Target, a MoaD/ThiS family protein from Gammaproteobacteria: MALVIFSSELQKFTGEERVEVSASTYRQLVDGILKRYPDMPPEEITEKAVSIDGMIIQDPLLDPVDENSEVHFLDRISGG

Starting binder, a nanobody: EVQLVESGGGLVQAGGSLRLSCVASGITISDNILAWYRQPPGNERDWVATILEDGTGYADSVKGRFTVSRDNAKNTLYLQMNSLEPEDTATYYCWDFESGIWGQGTLVTVSS

Here is the predicted structure of the unmutated complex.
């Protein structure tokens, strides 16, 4: 399972700093997050910067996610 | 090419109900994350509801009054809106996460 680390802004919705999500693509990862936190607007995720295994990805729509990946959501500075 | 076409908007009295439709082409609704947003006059677009492969989510302001659903055979997303209030007045949009495509919108006006 991928390890997801949430930004401070996202923690307002999650109440957790990190979770494990079963996914093989970014879309599946986002599906898993939104299913776990159904009160989260999808835009909160899509507006964040994303790091996958230490690489910053600006538009990770269908990027692969390995089952041992570490995915960081990062609050953007100046709106991105 | 992905296209989303909303319909079902109109004028309704407070306390009334409407069902909005969003017909999709170029994607399969059952496989995608889809959402309803709304834009009140003079305001920014706000999230309303999300439908997932096997789950749903709602904004606090609509929880218990609105229900998102889909008909996979018709490739159509629905928003059932009950107990409508004047603050629900907005243009309602469907949105596809994967493509980032928005529909054209359908206007809902709730009169007091």
């Amino acid at each position: 399972m991928a390890l997801v680390i949430f930004s401070s802004e996202l923690q307002k919705f999650t109440g957790e700093e990190r979770v494990e999500v079963s996914a093989s693509t970014y879309r599946q990862l986002v599906d898993g997050i939104l299913k776990r936190y159904p009160d989260m607007p999808p835009e909160e995720i899509t507006e964040k910067a994303v790091s996958i295994d230490g690489m910053i990805i600006q538009d990770p729509l269908l990027d692969p996610v390995d089952e041992n990946s570490e995915v960081h959501f990062l609050d953007r500075i100046s709106g991105g | 090419e992905v296209q989303l076409v909303e319909s079902g908007g109109g004028l309704v009295q407070a306390g009334g109900s409407l069902r909005l439709s969003c017909v999709a082409s170029g994607i399969t609704i059952s496989d995608n994350i889809l959402a309803w947003y709304r834009q009140p006059p003079g305001n920014e677009r706000d999230w309303v509801a999300t439908i997932l492969e096997d789950g749903t989510g709602y904004a606090d302001s609509v929880k218990g009054r609105f229900t998102v659903s889909r008909d996979n055979a018709k490739n159509t997303l629905y928003l059932q809106m009950n107990s409508l209030e004047p603050e629900d007045t907005a243009t309602y949009y469907c949105w596809d996460f994967e493509s980032g495509i928005w529909g054209q919108g359908t206007l809902v006006t709730v009169s007091s």

The site runs along a helical stretch of the target (Y26 to K35), through a loop (P38 to P41) and into more helix (P42 to T46), with target L61 also within reach. It mixes hydrophobic side chains, such as target V30, L34 and P42, with charged ones, such as target R27, D31, K35 and D39.

Numbering is sequential along each chain rather than by an antibody scheme, and residues belong to the binder unless marked as the target's. Every structure and binding verdict here comes from computation, not measurement. Each mutant is built on the baseline, the best design so far, and compared with it.

The first mutant, W95A with F97W in CDR3, ranks far worse. In the baseline, W95 lies against target P42 and T46, while F97 covers target Y26, V30 and T46. The mutant cannot be placed reliably on the target. Removing one ring while enlarging its neighbor probably spoils the fit, though either change could be responsible.

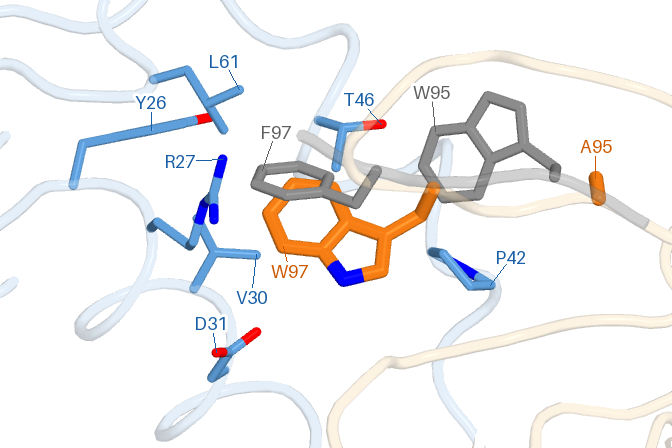
F97W and W95A near target Y26, V30, P42 and T46, with old side chains in gray, new ones in orange and target residues in blue. In every panel, a dashed line is a polar contact in that particular model; the text counts only contacts that most of the models share.

Combining I33T, D54P, G57N and E98K is predicted to bind far worse, with no dependable pose. I33 in CDR1 normally touches target V30, D31 and L34, D54 in CDR2 pairs with target K35, and G57 grazes target P38. E98 in CDR3 rests against target R27, so a lysine there could be repelled. Lost hydrophobic surface and a lost salt bridge are also plausible causes.

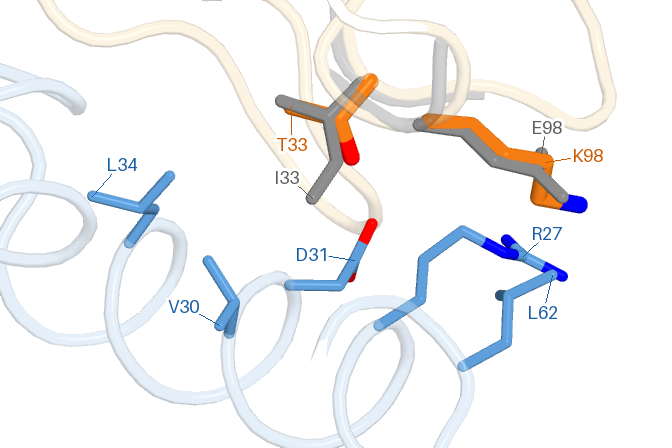
I33T and E98K laid onto the baseline pose, near target R27, V30, D31 and L34.

T50D, E53D, D54Q and Y58F, all in CDR2, are predicted to destabilize the complex severely. No trustworthy structure emerges, so the old contacts are the only guide. T50D puts a charge where threonine meets nonpolar target P42, and D54Q removes the charge that pairs with target K35. Position 53 stays acidic beside target D31, and Y58 has little contact to lose.

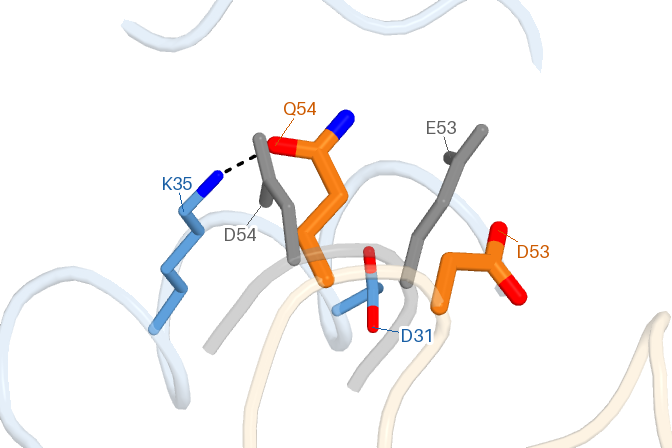
D54Q and E53D with target D31 and K35.

With L34M in CDR1 and E53I, the mutant ranks better. E53 holds a negative charge close to target D31, whereas I53 rests against that residue and hydrogen-bonds to it through its own backbone. Position 34 makes no steady contact with either side chain, so relief of the repulsion is the likelier explanation, although the two changes are not tested separately. Both enter the baseline.

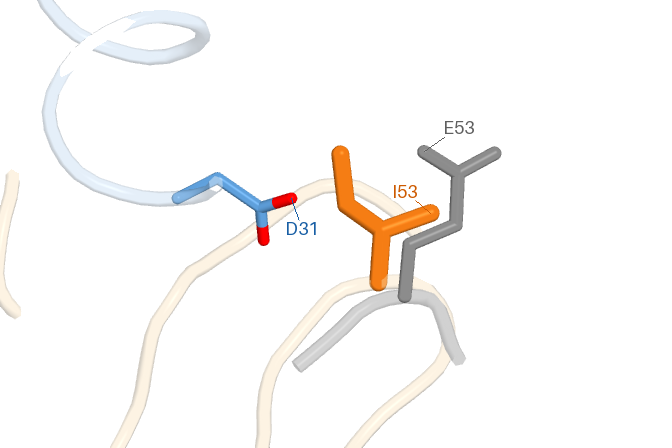
E53I beside target D31.

D54E plus W95F is expected to reduce affinity sharply. Both changes look conservative, yet the model no longer settles on a pose. Phenylalanine may cover target P42 and T46 less well than tryptophan. D54 sits between an attractive target K35 and a repulsive target D31, so a longer acid could also shift that balance.

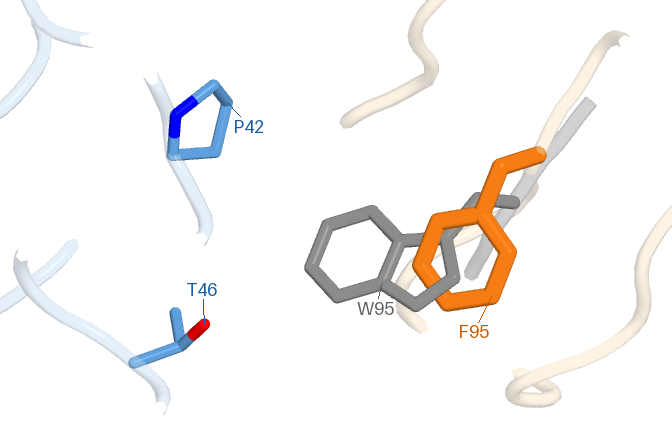
W95F with target P42 and T46.

The mutant carrying D31Y, L52Y, G57Y and E98I is far less likely to bind, by the model, and its placement is uncertain. In the baseline, E98 forms a salt bridge with target R27, which isoleucine cannot make. The tyrosines add bulk where D31 bonds through its backbone to target R27, L52 meets target D31, L34 and K35, and G57 skims target P38. Crowding may therefore contribute too.

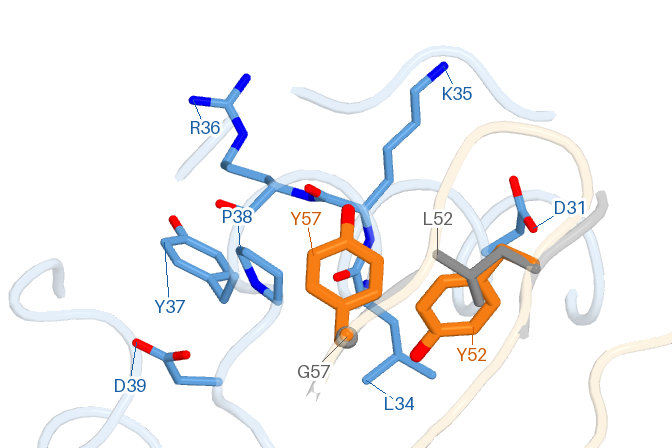
L52Y and G57Y laid onto the baseline pose, along target D31, L34, K35 and P38.

N32K, G57N, E98D and G100V together are predicted to bind better. N57 hydrogen-bonds to the backbone of target L34 and lies against target P38, while V100 in CDR3 gains contact with target T46. The shorter D98 keeps both the salt bridge to target R27 and the contact with target L61. K32 in CDR1 leans on target R27 despite their like charges.

Elsewhere, W95 reaches target E43 and F97 reaches target I45, while D31 loses its bond to target R27 and Y37 lets go of target E43. The added contacts presumably outweigh the losses, but no single change can take the credit. All four are carried forward, including G57N, which also appears in an earlier mutant that ranks far worse.

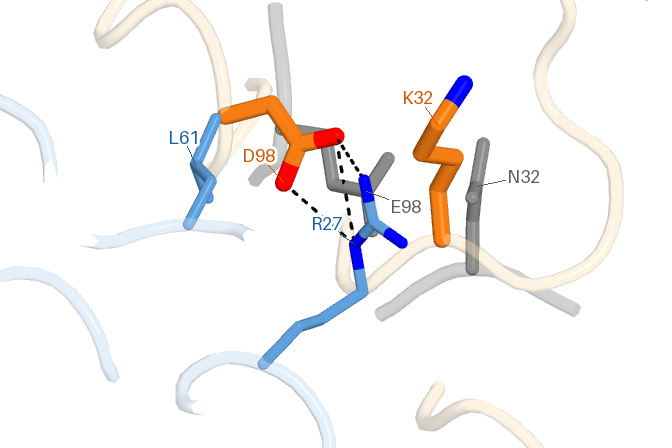
E98D and N32K with target R27 and L61.

Next, I33V with D98S ranks far worse and yields no credible pose. Valine offers less side chain to the surface around target V30 and L34, and serine cannot form the salt bridge with target R27. Two anchors on the same helix are probably weakened at once.

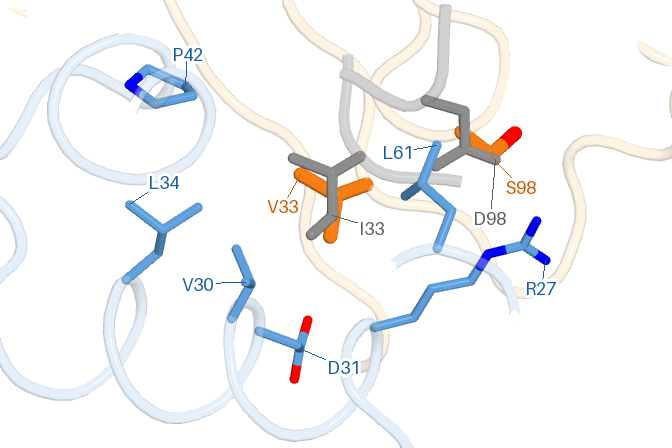
I33V and D98S near target R27, V30, L34 and L61.

K32D with I53L ranks about the same, so the baseline stays. D32 makes no lasting contact, even though its charge would complement target R27. L53 keeps the backbone bond to target D31 and extends to target R27 and Q28. Binder D31 regains its bond to target R27, while F97 loses target I45. Either both positions tolerate these swaps or the effects cancel.

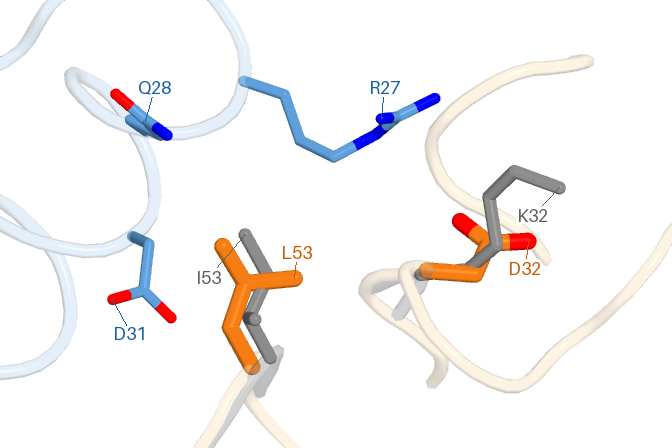
I53L and K32D with target R27, Q28 and D31.

The pair D31N and D98T is predicted to bind worse. Position 31 only brushes target R27 with either residue. T98 still touches target L61, but the salt bridge to target R27 is gone, as is the close contact from K32. That loss looks like the main cost, and a restored salt bridge from D54 to target K35 does not make up for it.

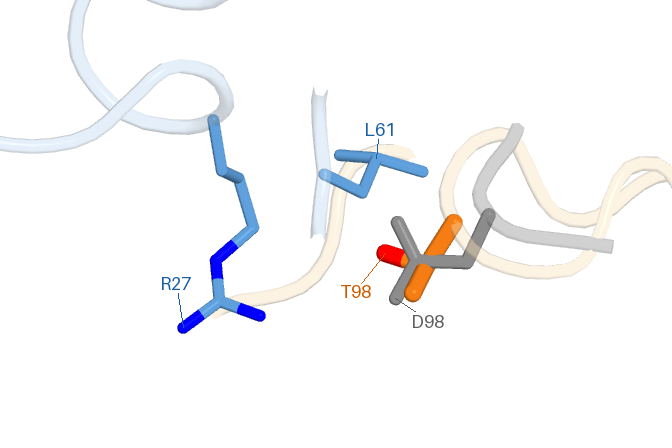
D98T with target R27 and L61.

I53F combined with D98Y is expected to reduce affinity. The bulkier F53 hardly meets target D31 and loses the backbone hydrogen bond. Y98 lies against target R27 but gives up the salt bridge and target L61. Either loss could explain the drop, which comes despite salt bridges forming at target K35 and D39.

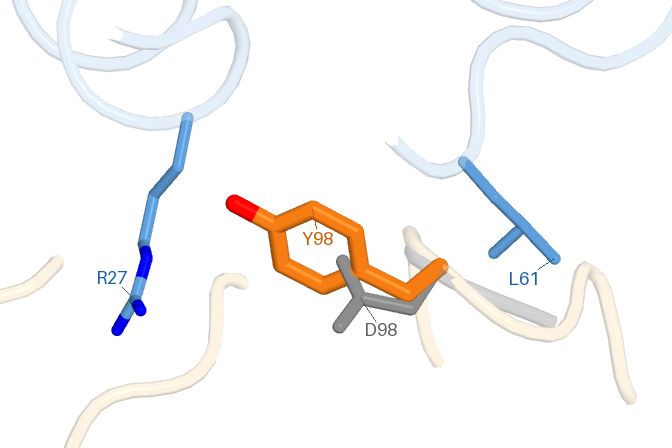
D98Y near target R27 and L61.

Pairing D54N with D98Y also ranks worse. N54 preserves the backbone hydrogen bond to target K35, and this time Y98 touches both target R27 and L61. As in the previous two mutants, the salt bridge from position 98 disappears and K32 loosens from target R27. This pattern suggests that contact alone does not replace the acid at 98.

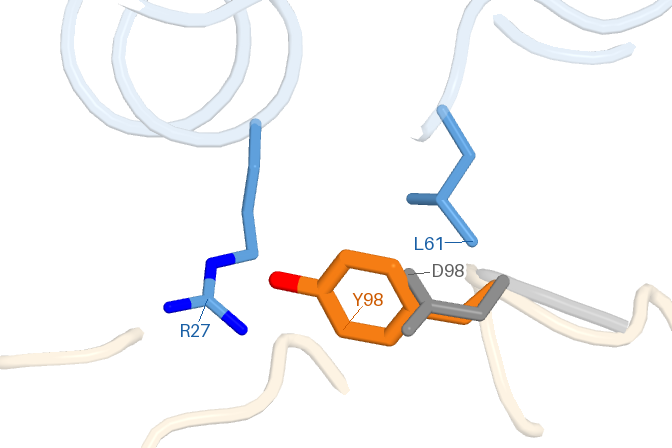
D98Y and the nearby target residues R27 and L61.

For I33T, I53V, F97W and V100I, the model predicts much weaker binding. T33 trades its packing against target V30, D31 and L34 for a hydrogen bond to target D31. V53 nearly loses target D31, and I100 loses target T46. W97 reaches target R27 and L61 but leaves target I45. The new contacts apparently fail to compensate for poorer hydrophobic fit at several positions.

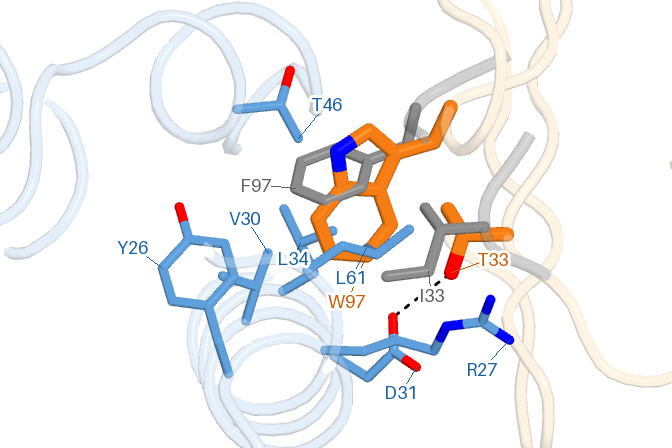
F97W and I33T with target Y26, R27, V30, D31 and L34.

F97I with V100L is predicted to destabilize the complex. I97 keeps target V30 and T46 but no longer spans to target Y26 and I45. L100 only skims target T46, and D98 slips off target L61. Both new residues are hydrophobic, so shape seems to matter here as well as nonpolar character.

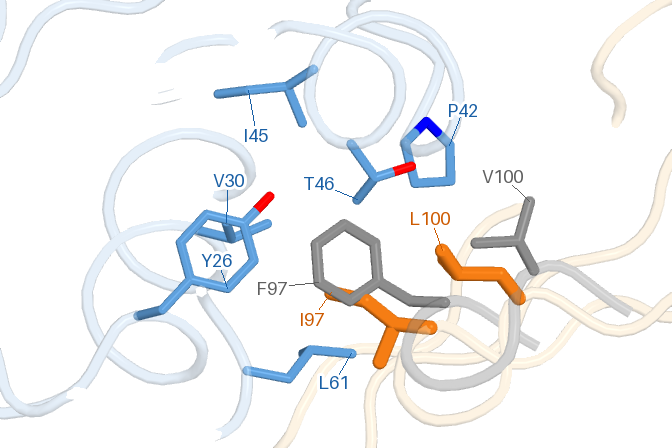
F97I and V100L near target Y26, V30, I45 and T46.

W95K together with D98Y ranks far worse, and the pose becomes unreliable. Lysine might seem suited to target E43, but it replaces a broad ring that also covers target P42 and T46. The other D98Y mutants keep a pose and fall less far, which points to W95K as the likely source of the extra damage.

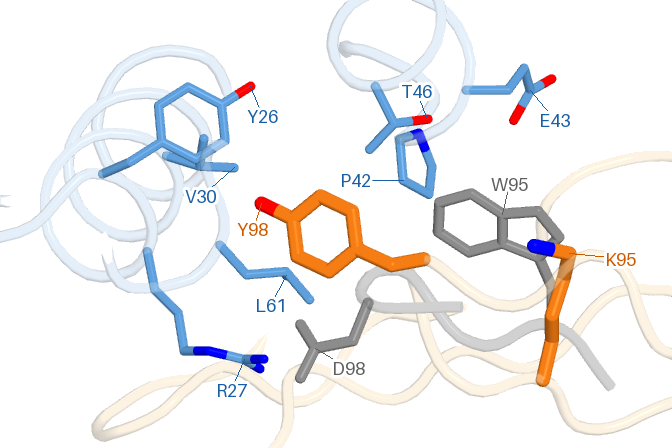
D98Y and W95K near target R27, P42, E43, T46 and L61.

K32H, L52R, Y58T and F97Y make the nanobody far less likely to bind, by the model. H32 withdraws to the edge of target R27, T58 loses a faint contact with the target loop, and Y97 no longer touches target Y26. R52 gains a salt bridge to target D31 but brings a positive charge near target K35. The contacts do not fully explain so large a drop, especially as binder D31 also gains a salt bridge, to target R27.

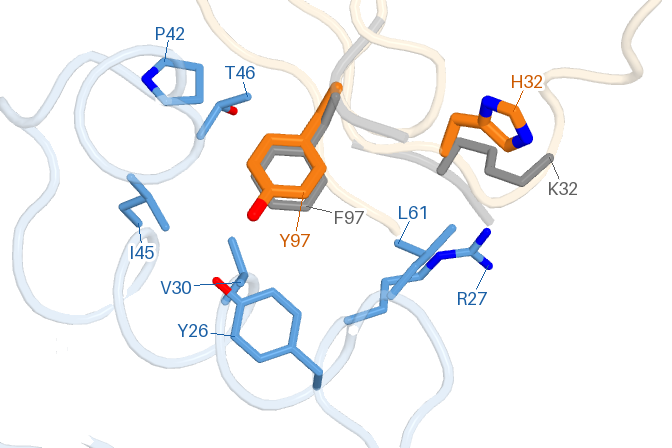
F97Y and K32H with target Y26, R27, V30, I45 and T46.

D31E plus L52I leaves predicted binding about level, and neither change is kept. E31 stays as peripheral to target R27 as the aspartate. I52 retains target L34 and K35 and adds target D31, suggesting that a similarly sized aliphatic residue can do the job of leucine.

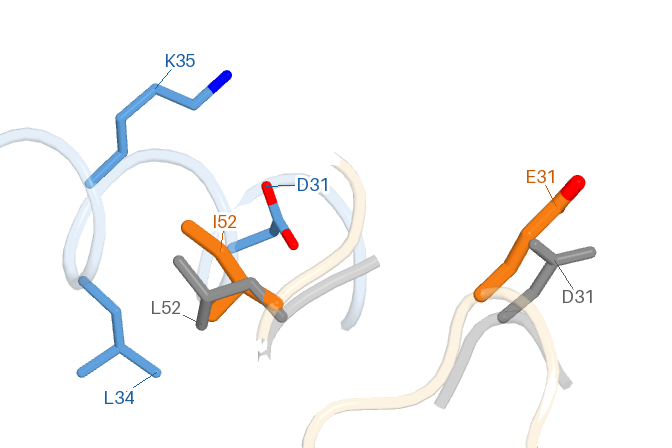
L52I and D31E with target D31, L34 and K35.

D31G with S99T in CDR3 is expected to enhance affinity, and both changes join the baseline. Position 31 still only grazes target R27, and position 99 has no steady contact before or after. Framework K63 regains its salt bridge to target D39, but that also happens in mutants that rank worse. The contacts do not explain this gain.

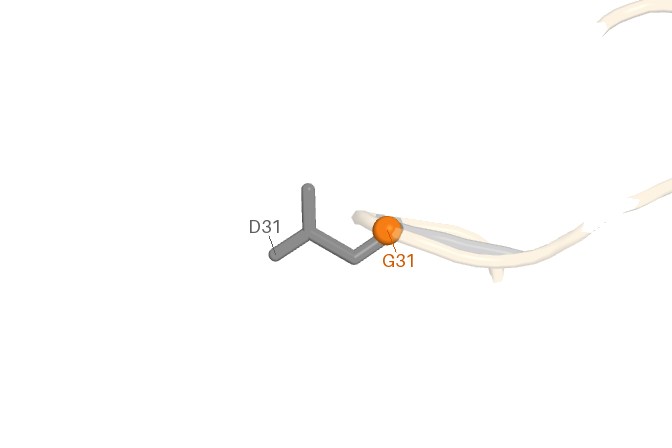
D31G, with no target residue close enough to be drawn.

That last mutant is the best overall and ranks far better than the start. It carries D31G, N32K, L34M, E53I, G57N, E98D, S99T and G100V.

Final binder: EVQLVESGGGLVQAGGSLRLSCVASGITISGKIMAWYRQPPGNERDWVATILIDGTNYADSVKGRFTVSRDNAKNTLYLQMNSLEPEDTATYYCWDFDTVIWGQGTLVTVSS

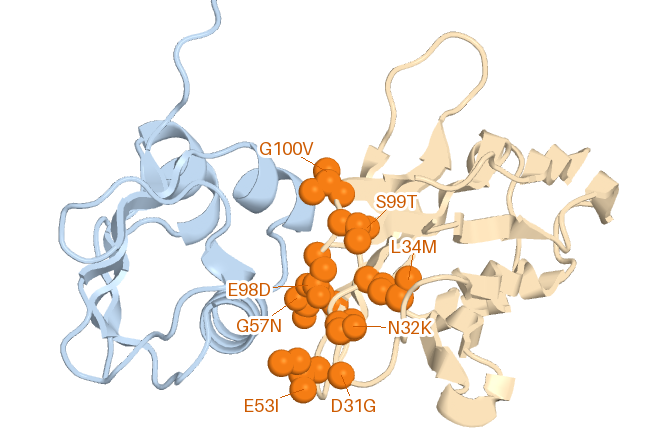
The final complex, with the target in pale blue, the binder in pale orange and side chains that differ from the start as orange spheres.

For this target, the predictions favor a closely fitted hydrophobic center: W95 over target P42 and T46, F97 across target Y26, V30, I45 and T46, and I33 against target V30 and L34. Every mutant that alters one of these ranks lower, although always alongside other changes. Leucine or isoleucine suits both position 52, beside target L34 and K35, and position 53, beside target D31.

Around that center, the predictions favor an acid at 98 for target R27, with N57 bonding to the target backbone and V100 touching target T46. Framework Y37, W47, K63 and W102, together with T50, cover the stretch from target D39 to E43 in the final model.

The changes to avoid, by the same predictions, are an acid at 53 facing target D31, bulky residues at 52 or 53, loss of the charge at 98, and resizing the central side chains. An extra hydrogen bond or salt bridge does not rescue the mutants that give up that central fit.